# Redesigning a nanobody against a lipoyl-binding domain

The target was a lipoyl-binding domain-containing protein from unclassified Spirochaetota.

Target sequence: MAKAVVMPRSDVMTTESTFIVWLKDVGEPVEIGEPLFQVETEKSVLDIESLYEGVLLETFAEPGQVYGIGVPIGIIGSPGEKYDREALLGRKENSE

Starting nanobody, numbered sequentially along the chain: QVQLQESGGGSVQAGGSLRLSCVASGSIGSIYLTDWYRQAPGKQRELVAGITSGGSTIYGDFVKGRFTISRDNAKNTVYLQMDSLKPEDTAVYYCAALASDRSGSAGFYWGHGTQVTVSS

Computed backbone of the complex, before any changes:
């Protein structure tokens, strides 16, 4: 089942982080605990390890762009898996 | 708050073309991803196409090369070019975007929809 990769909270004071780079390519296998991407916080640059295994299916994050904690930045799942982007990205009520 | 407004819907005969536009407005911080969805009466809403801020695209299987999603980064506008339209494409088409407002609050915002009707 496909899973959203989100911008993680790196410490209790962080409300957002700058995306630096993906450490994996789209289509590449990913293991749990493997470095997946880098972020920059006020204090340091961090490697973020994957919480999921599978294949990196999509990347939304752009280098240098700032993301709030919890914002989806990519998708991991099985090769060729169909997934419900709406469900993975979460719905916010601002209209019907 | 981020608001999305669709336009470009209307009626067309089978085989025809339409171009939908989705314009984002309001207190926009960043737009990370924009999708088009559609919902026909009595059907579940389904993904038509999506485009990331980096330009990566995805399409629903039913599209089969007939639709093209694109964006104009400078205008906060995403387009859906729909060619070779079929009666089964008749639906309300919705724009949705993963975006932040200027306060930094991020969410998946939805437009109000635009009707596309394809006559046989």
């Amino acid at each position: 089942m496909a899973k959203a990769v989100v911008m993680p909270r790196s410490d209790v004071m962080t409300t957002e982080s700058t995306f630096i780079v993906w450490l994996k390519d789209v289509g590449e296998p990913v293991e749990i605990g493997e470095p997946l991407f880098q972020v920059e916080t006020e204090k340091s640059v961090l490697d973020i390890e994957s919480l999921y295994e599978g294949v990196l299916l999509e990347t939304f994050a752009e280098p240098g762009q700032v993301y709030g904690i919890g914002v989806p930045i990519g998708i991991i799942g099985s090769p060729g898996e169909k997934y419900d982007r709406e469900a993975l990205l979460g719905r916010k009520e601002n209209s019907e | 708050q981020v608001q999305l407004q669709e336009s470009g819907g209307g009626s067309v005969q089978a085989g025809g073309s339409l171009r939908l536009s989705c314009v984002a407005s309001g207190s926009i911080g960043s737009i990370y991803l924009t999708d088009w969805y559609r919902q026909a009466p009595g059907k579940q809403r389904e993904l038509v196409a999506g485009i990331t801020s980096g330009g990566s695209t995805i399409y629903g299987d039913f599209v089969k090369g007939r639709f093209t999603i694109s964006r104009d980064n400078a205008k906060n506008t995403v387009y859906l070019q729909m060619d070779s339209l079929k009666p089964e494409d008749t639906a309300v088409y919705y724009c949705a975007a993963l975006a932040s407002d200027r306060s930094g609050s991020a969410g998946f915002y939805w437009g109000h929809g635009t009707q596309v009707t394809v006559s046989s």

Every structure here was a computed model, and every binding outcome a prediction rather than a measurement.

## L98I+Y109F

With L98I+Y109F in place, the target was predicted to be engaged worse than by the starting design, our first parent. In the binder's CDR3, L98 had rested on target P72, and Y109 on target K92 and N94. The variant had no reliable pose, so contacts could not explain the loss. The parent stayed.

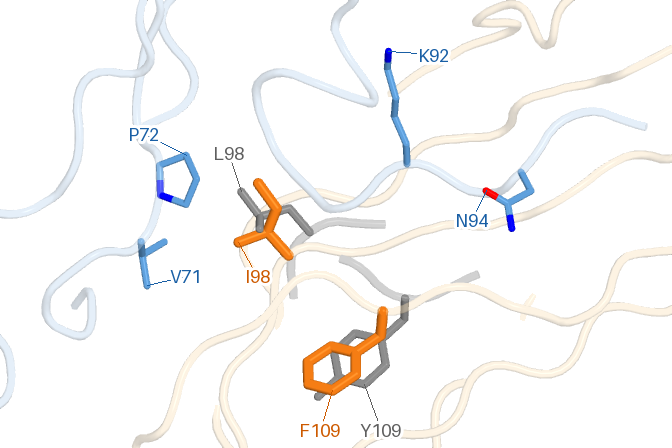
L98I+Y109F near target P72, K92 and N94, with old side chains gray, new ones orange and target residues blue. The close-ups each come from a single predicted structure, whose polar contacts are dashed; the discussion ignores those that don't recur across predictions.

## T52I+Y109F

Carrying T52I+Y109F, the binder was expected to bind about as before. In CDR2, I52 kept threonine's contact with target F60 and also reached E62, while F109 lost its hold on the target and binder F108 left target G90. The parent stayed, but tolerance of Y109F here suggested that L98I had caused the earlier trouble.

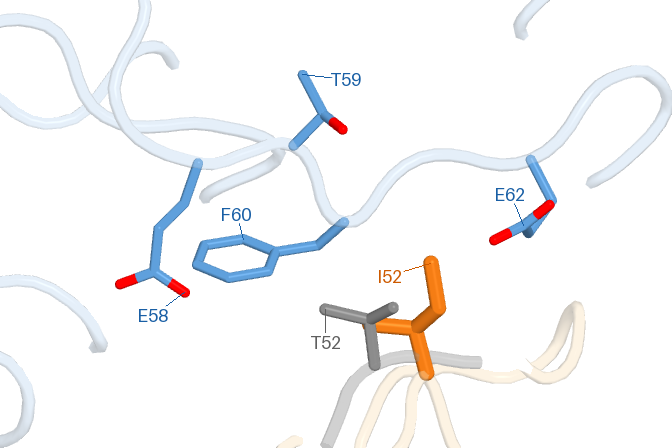
T52I beside target F60 and E62.

## A106T+F108L

With A106T+F108L, the modelled grip was far better. In CDR3, A106 had only grazed the target, whereas T106 settled against its V71. L108 kept phenylalanine's packing on target E86 and L89 and its backbone hydrogen bond to K92, adding another to G90. Binder I58 also met target E58. Threonine may have filled a gap while leucine let the backbones approach, though neither was tested alone. This became the parent.

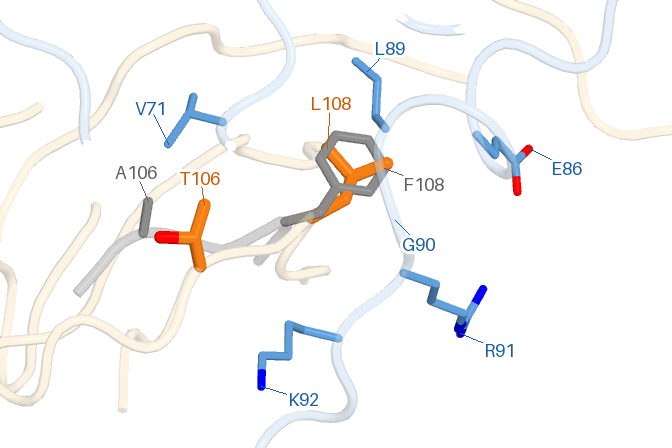
A106T+F108L among target V71, E86, L89, G90 and K92.

## I58G

With I58G in place, predicted engagement was far worse than the parent's. Binder I58, in CDR2, had leaned on target E58, and without it no dependable pose emerged. Glycine removed that side chain and may also have loosened the backbone. Isoleucine was kept.

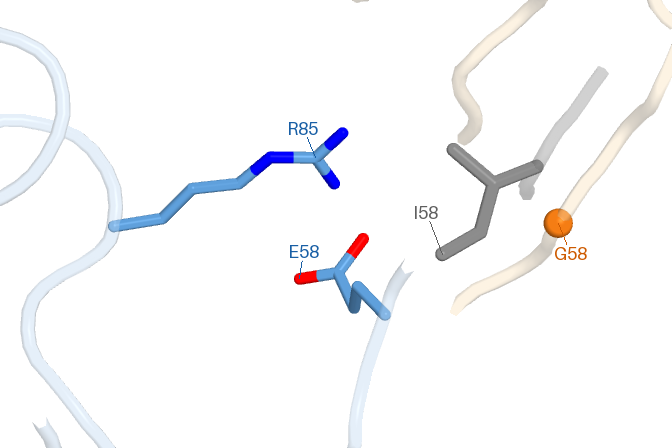
I58G near target E58 and R85.

## T106A+L108K

Given T106A+L108K, the binder was predicted to bind far less readily, and the variant was dropped. It could not be placed with confidence. Alanine probably gave up the packing on target V71, while lysine brought a charge to where leucine had met target E86 and the hydrophobic L89. Either could have hurt.

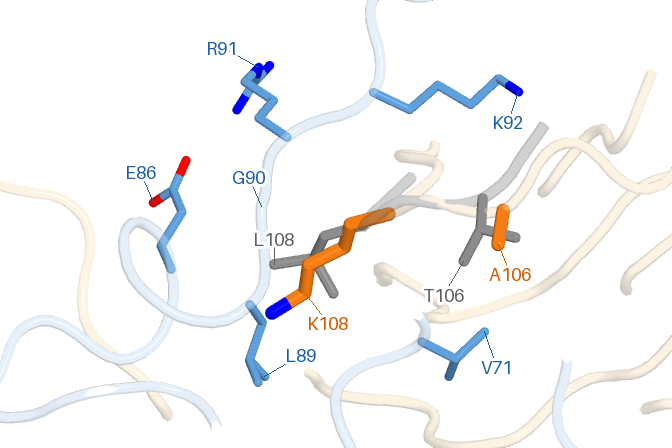
T106A+L108K near target V71, E86 and L89.

## T52I

With T52I alone, the computed grip was worse. In this parent, T52 packed against target F60 and E62 and hydrogen-bonded to E62. Isoleucine preserved the packing but had no hydroxyl for the bond, and binder I58 slipped off target E58. The missing bond was a likely cost, one the starting design had not stood to lose. T52 stayed.

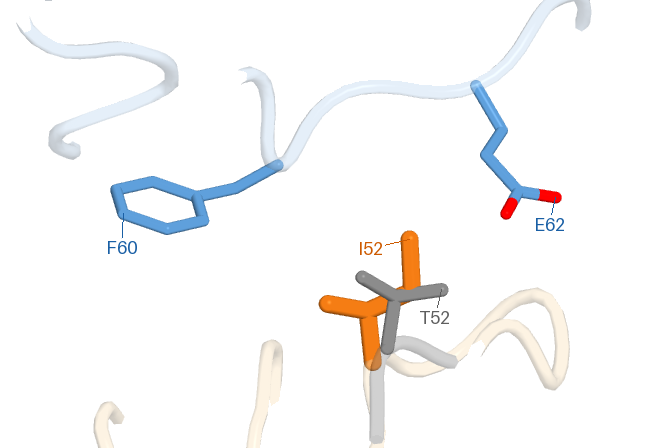
T52I with target F60 and E62.

## L108Y

With L108Y in place, the target was predicted to be engaged better than by the parent. Tyrosine still lay against target E86 and L89 and kept the backbone bond to G90. Yet the backbone bond to target K92 disappeared, as did binder L33's contact with L89. The contacts did not explain the gain; perhaps the broad ring covered this helix end more fully. This variant became the parent.

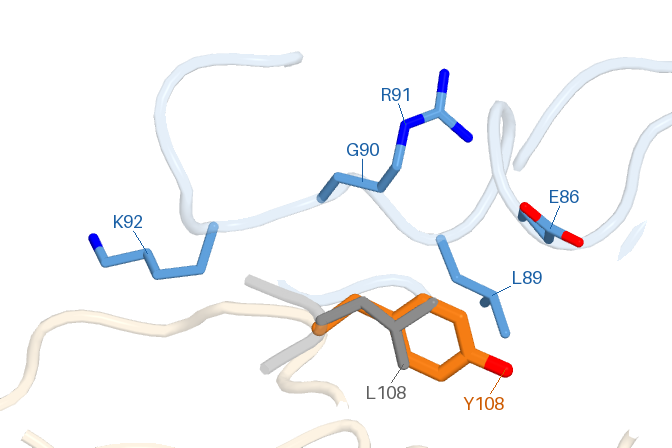
L108Y beside target E86, L89, G90 and K92.

## L98D+S105E+Y109S

Bearing L98D+S105E+Y109S, the binder was expected to bind far less readily. Binder L98 had touched target P72, S105 had hydrogen-bonded to target K92, and Y109 had made no lasting contact. No trustworthy pose remained. A carboxylate facing the nonpolar proline was a plausible cause, though it was not isolated. The parent stayed.

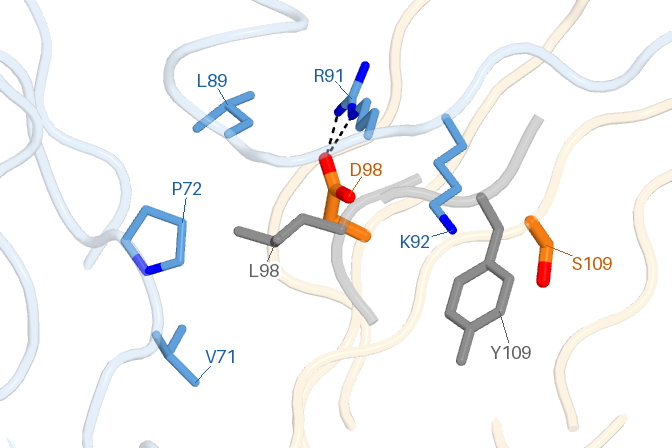
The L98D+Y109S substitutions near target P72, L89 and K92.

## S56M+Y108S

With S56M+Y108S, the predicted grip was far worse, and neither substitution was kept. S56, in CDR2, had only brushed target E62, whereas Y108 had covered target E86 and L89. The model found no settled arrangement. Serine was probably too small to replace the ring, although methionine could also have crowded CDR2.

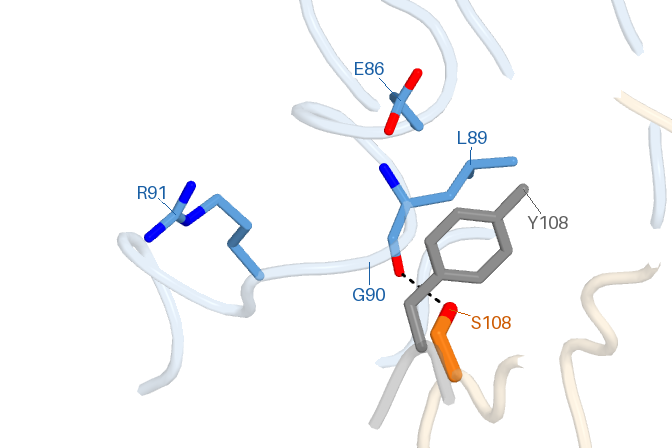
Y108S near target E86, L89 and G90.

## L98F+T106V+Y108L

With L98F+T106V+Y108L in place, modelled engagement was far worse, so the parent stayed. No clear pose formed. Leucine at 108 had supported one before, which cast suspicion on the other substitutions: phenylalanine might have been too bulky against target P72, and valine, beside target V71, lacked threonine's hydroxyl.

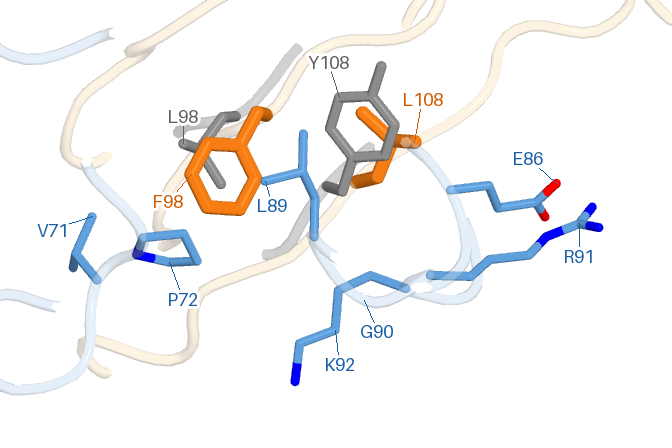
The L98F+Y108L substitutions near target P72, E86 and L89.

## L33I+S53N+Y108L

Carrying L33I+S53N+Y108L, the binder was predicted to bind less readily. In CDR1, I33 kept target F60 and added L89. In CDR2, N53 packed against target Q65 and hydrogen-bonded to Y67, where serine had hardly made contact. Binder Y32 also bonded to the backbone of target G68.

However, position 108 lost its ring and its backbone bond to target G90, and binder T52 stopped packing against target E62. The new contacts apparently did not repay those losses, and the parent stayed.

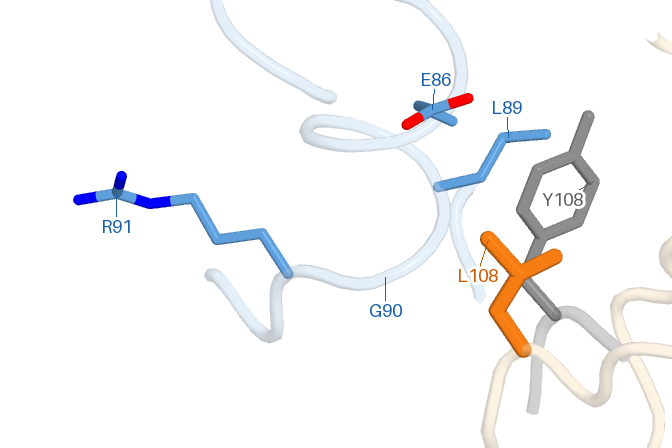
Y108L beside target E86, L89 and G90.

## L33F

With L33F, the computed grip was far worse. Binder L33 had sat against target F60, and the variant had no credible pose. Pairing aromatic rings might sound attractive, but this space probably had room only for something the size of leucine or isoleucine. L33 was kept.

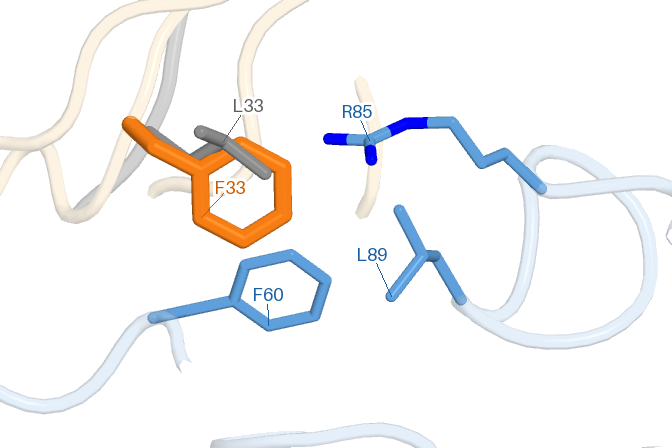
L33F near target F60, R85 and L89.

## G29N+S105D+Y109W

With G29N+S105D+Y109W in place, the target was predicted to be engaged better than by the parent. D105 turned serine's hydrogen bond with target K92 into a salt bridge, and W109 lay against that same lysine, where Y109 had lacked a stable contact. Binder Y37 and Y108 gained hydrogen bonds to target R85, while position 29, in CDR1, still had no steady partner.

Lysine's charged tip and hydrocarbon stem plausibly suited an acid and a ring together, though no single substitution could take the credit. This became the parent.

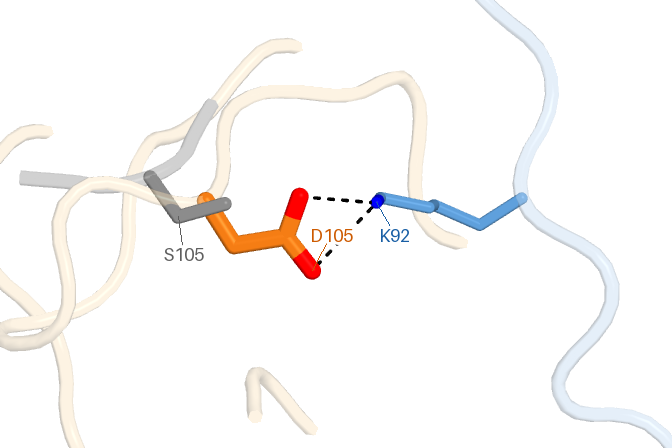
S105D beside target K92.

## G55S+T106I+Y108R

Given G55S+T106I+Y108R, the binder was expected to bind far less readily. G55 had only skimmed target E62, and T106 by now only skimmed target V71 and K92, but Y108 had been closely engaged. With no reliable pose, the cause remained uncertain; arginine may have been repelled by target R85 and R91. The parent stayed.

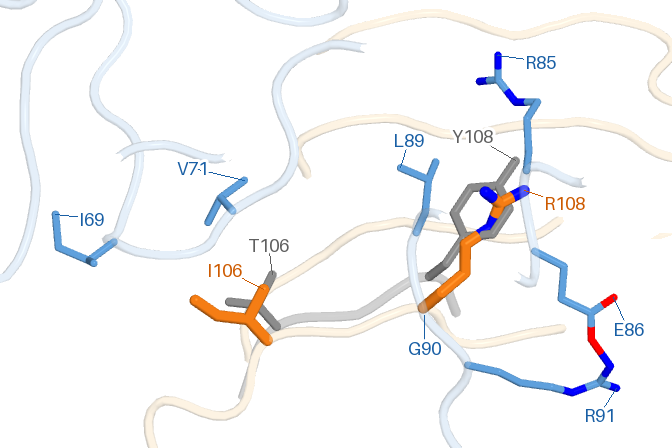
The T106I+Y108R substitutions near target V71, R85, E86 and R91.

## T106A+Y108F

With T106A+Y108F, which restored the starting residues at both positions, the modelled grip was far worse. Alanine grazed the target much as threonine had. F108 still packed against target E86 and L89 but lacked the hydroxyl to bond with R85. Binder Y37 also lost target R85 and E86, and binder S56 lost its hydrogen bond to target E62. The tyrosine hydroxyl may have supported a wider network, though alanine could have shared the blame. Neither was kept.

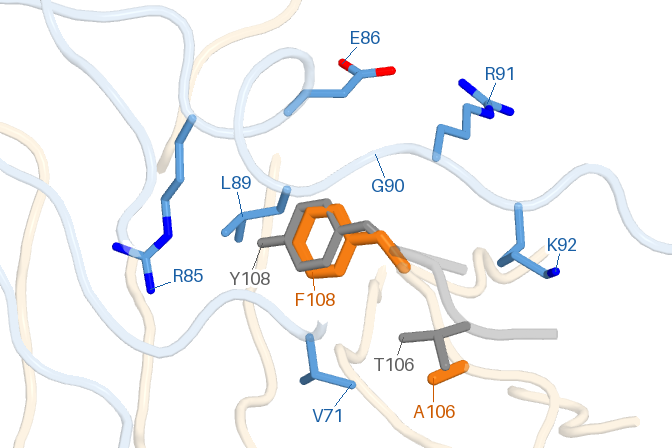
T106A+Y108F among target V71, R85, E86 and L89.

## Y32R+G54I+L98I

With Y32R+G54I+L98I in place, predicted engagement was far worse, and the parent stayed. Binder Y32 had rested on target Y67 and V71, G54 had just reached target E62, and L98 had met target P72. The variant found no convincing pose. A charge on a hydrophobic patch, bulk in place of glycine, or altered branching at 98 could each have contributed.

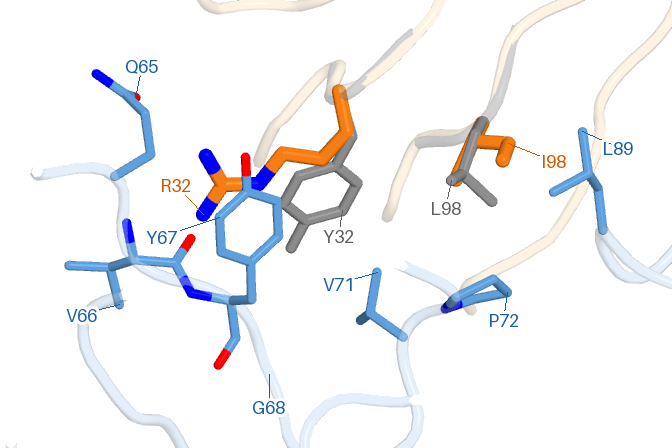
The Y32R+L98I substitutions, laid onto the parent's pose, near target Y67, V71 and P72.

## G29N+S105D+A106T+F108Y+Y109W, taken together

The best design carried G29N+S105D+A106T+F108Y+Y109W. It was predicted to bind far better than the start, with a confidently modelled interface.

Final sequence: QVQLQESGGGSVQAGGSLRLSCVASGSINSIYLTDWYRQAPGKQRELVAGITSGGSTIYGDFVKGRFTISRDNAKNTVYLQMDSLKPEDTAVYYCAALASDRSGDTGYWWGHGTQVTVSS

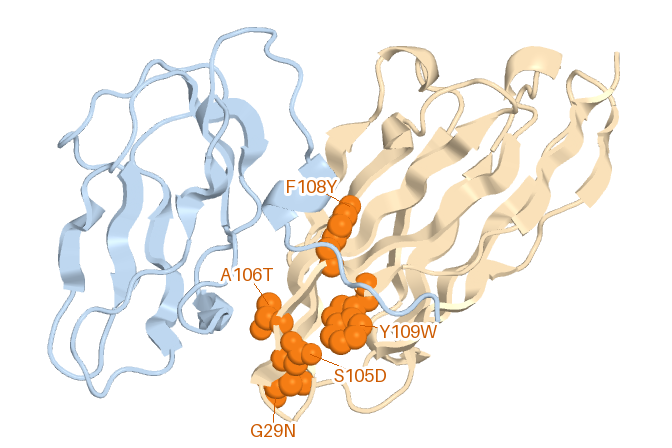
The final complex, with the target pale blue, the binder pale orange and side chains that differ from the start as orange spheres.

So what did this target want? Along its stretch from R85 to K92, the predictions favored tyrosine at binder position 108, covering target E86 and L89 and hydrogen-bonding to R85. They favored threonine at 106, and aspartate at 105 with tryptophan at 109 around target K92, although these were only tested in combinations. The binder's framework, never varied, supplied salt bridges from D35 to target R85 and from R45 to target E86, with packing from Y37, L47 and W110.

Elsewhere, the predictions favored keeping the binder's moderately sized L33 against target F60, its T52 hydroxyl for target E62, and isoleucine over glycine at 58. Less directly, they supported binder L98 on target P72 and binder Y32 on target Y67 and V71.

They argued against a bulky ring at 33 and, with the caution owed to combined substitutions, against small or positively charged side chains at 108 and against replacing L98 or T106.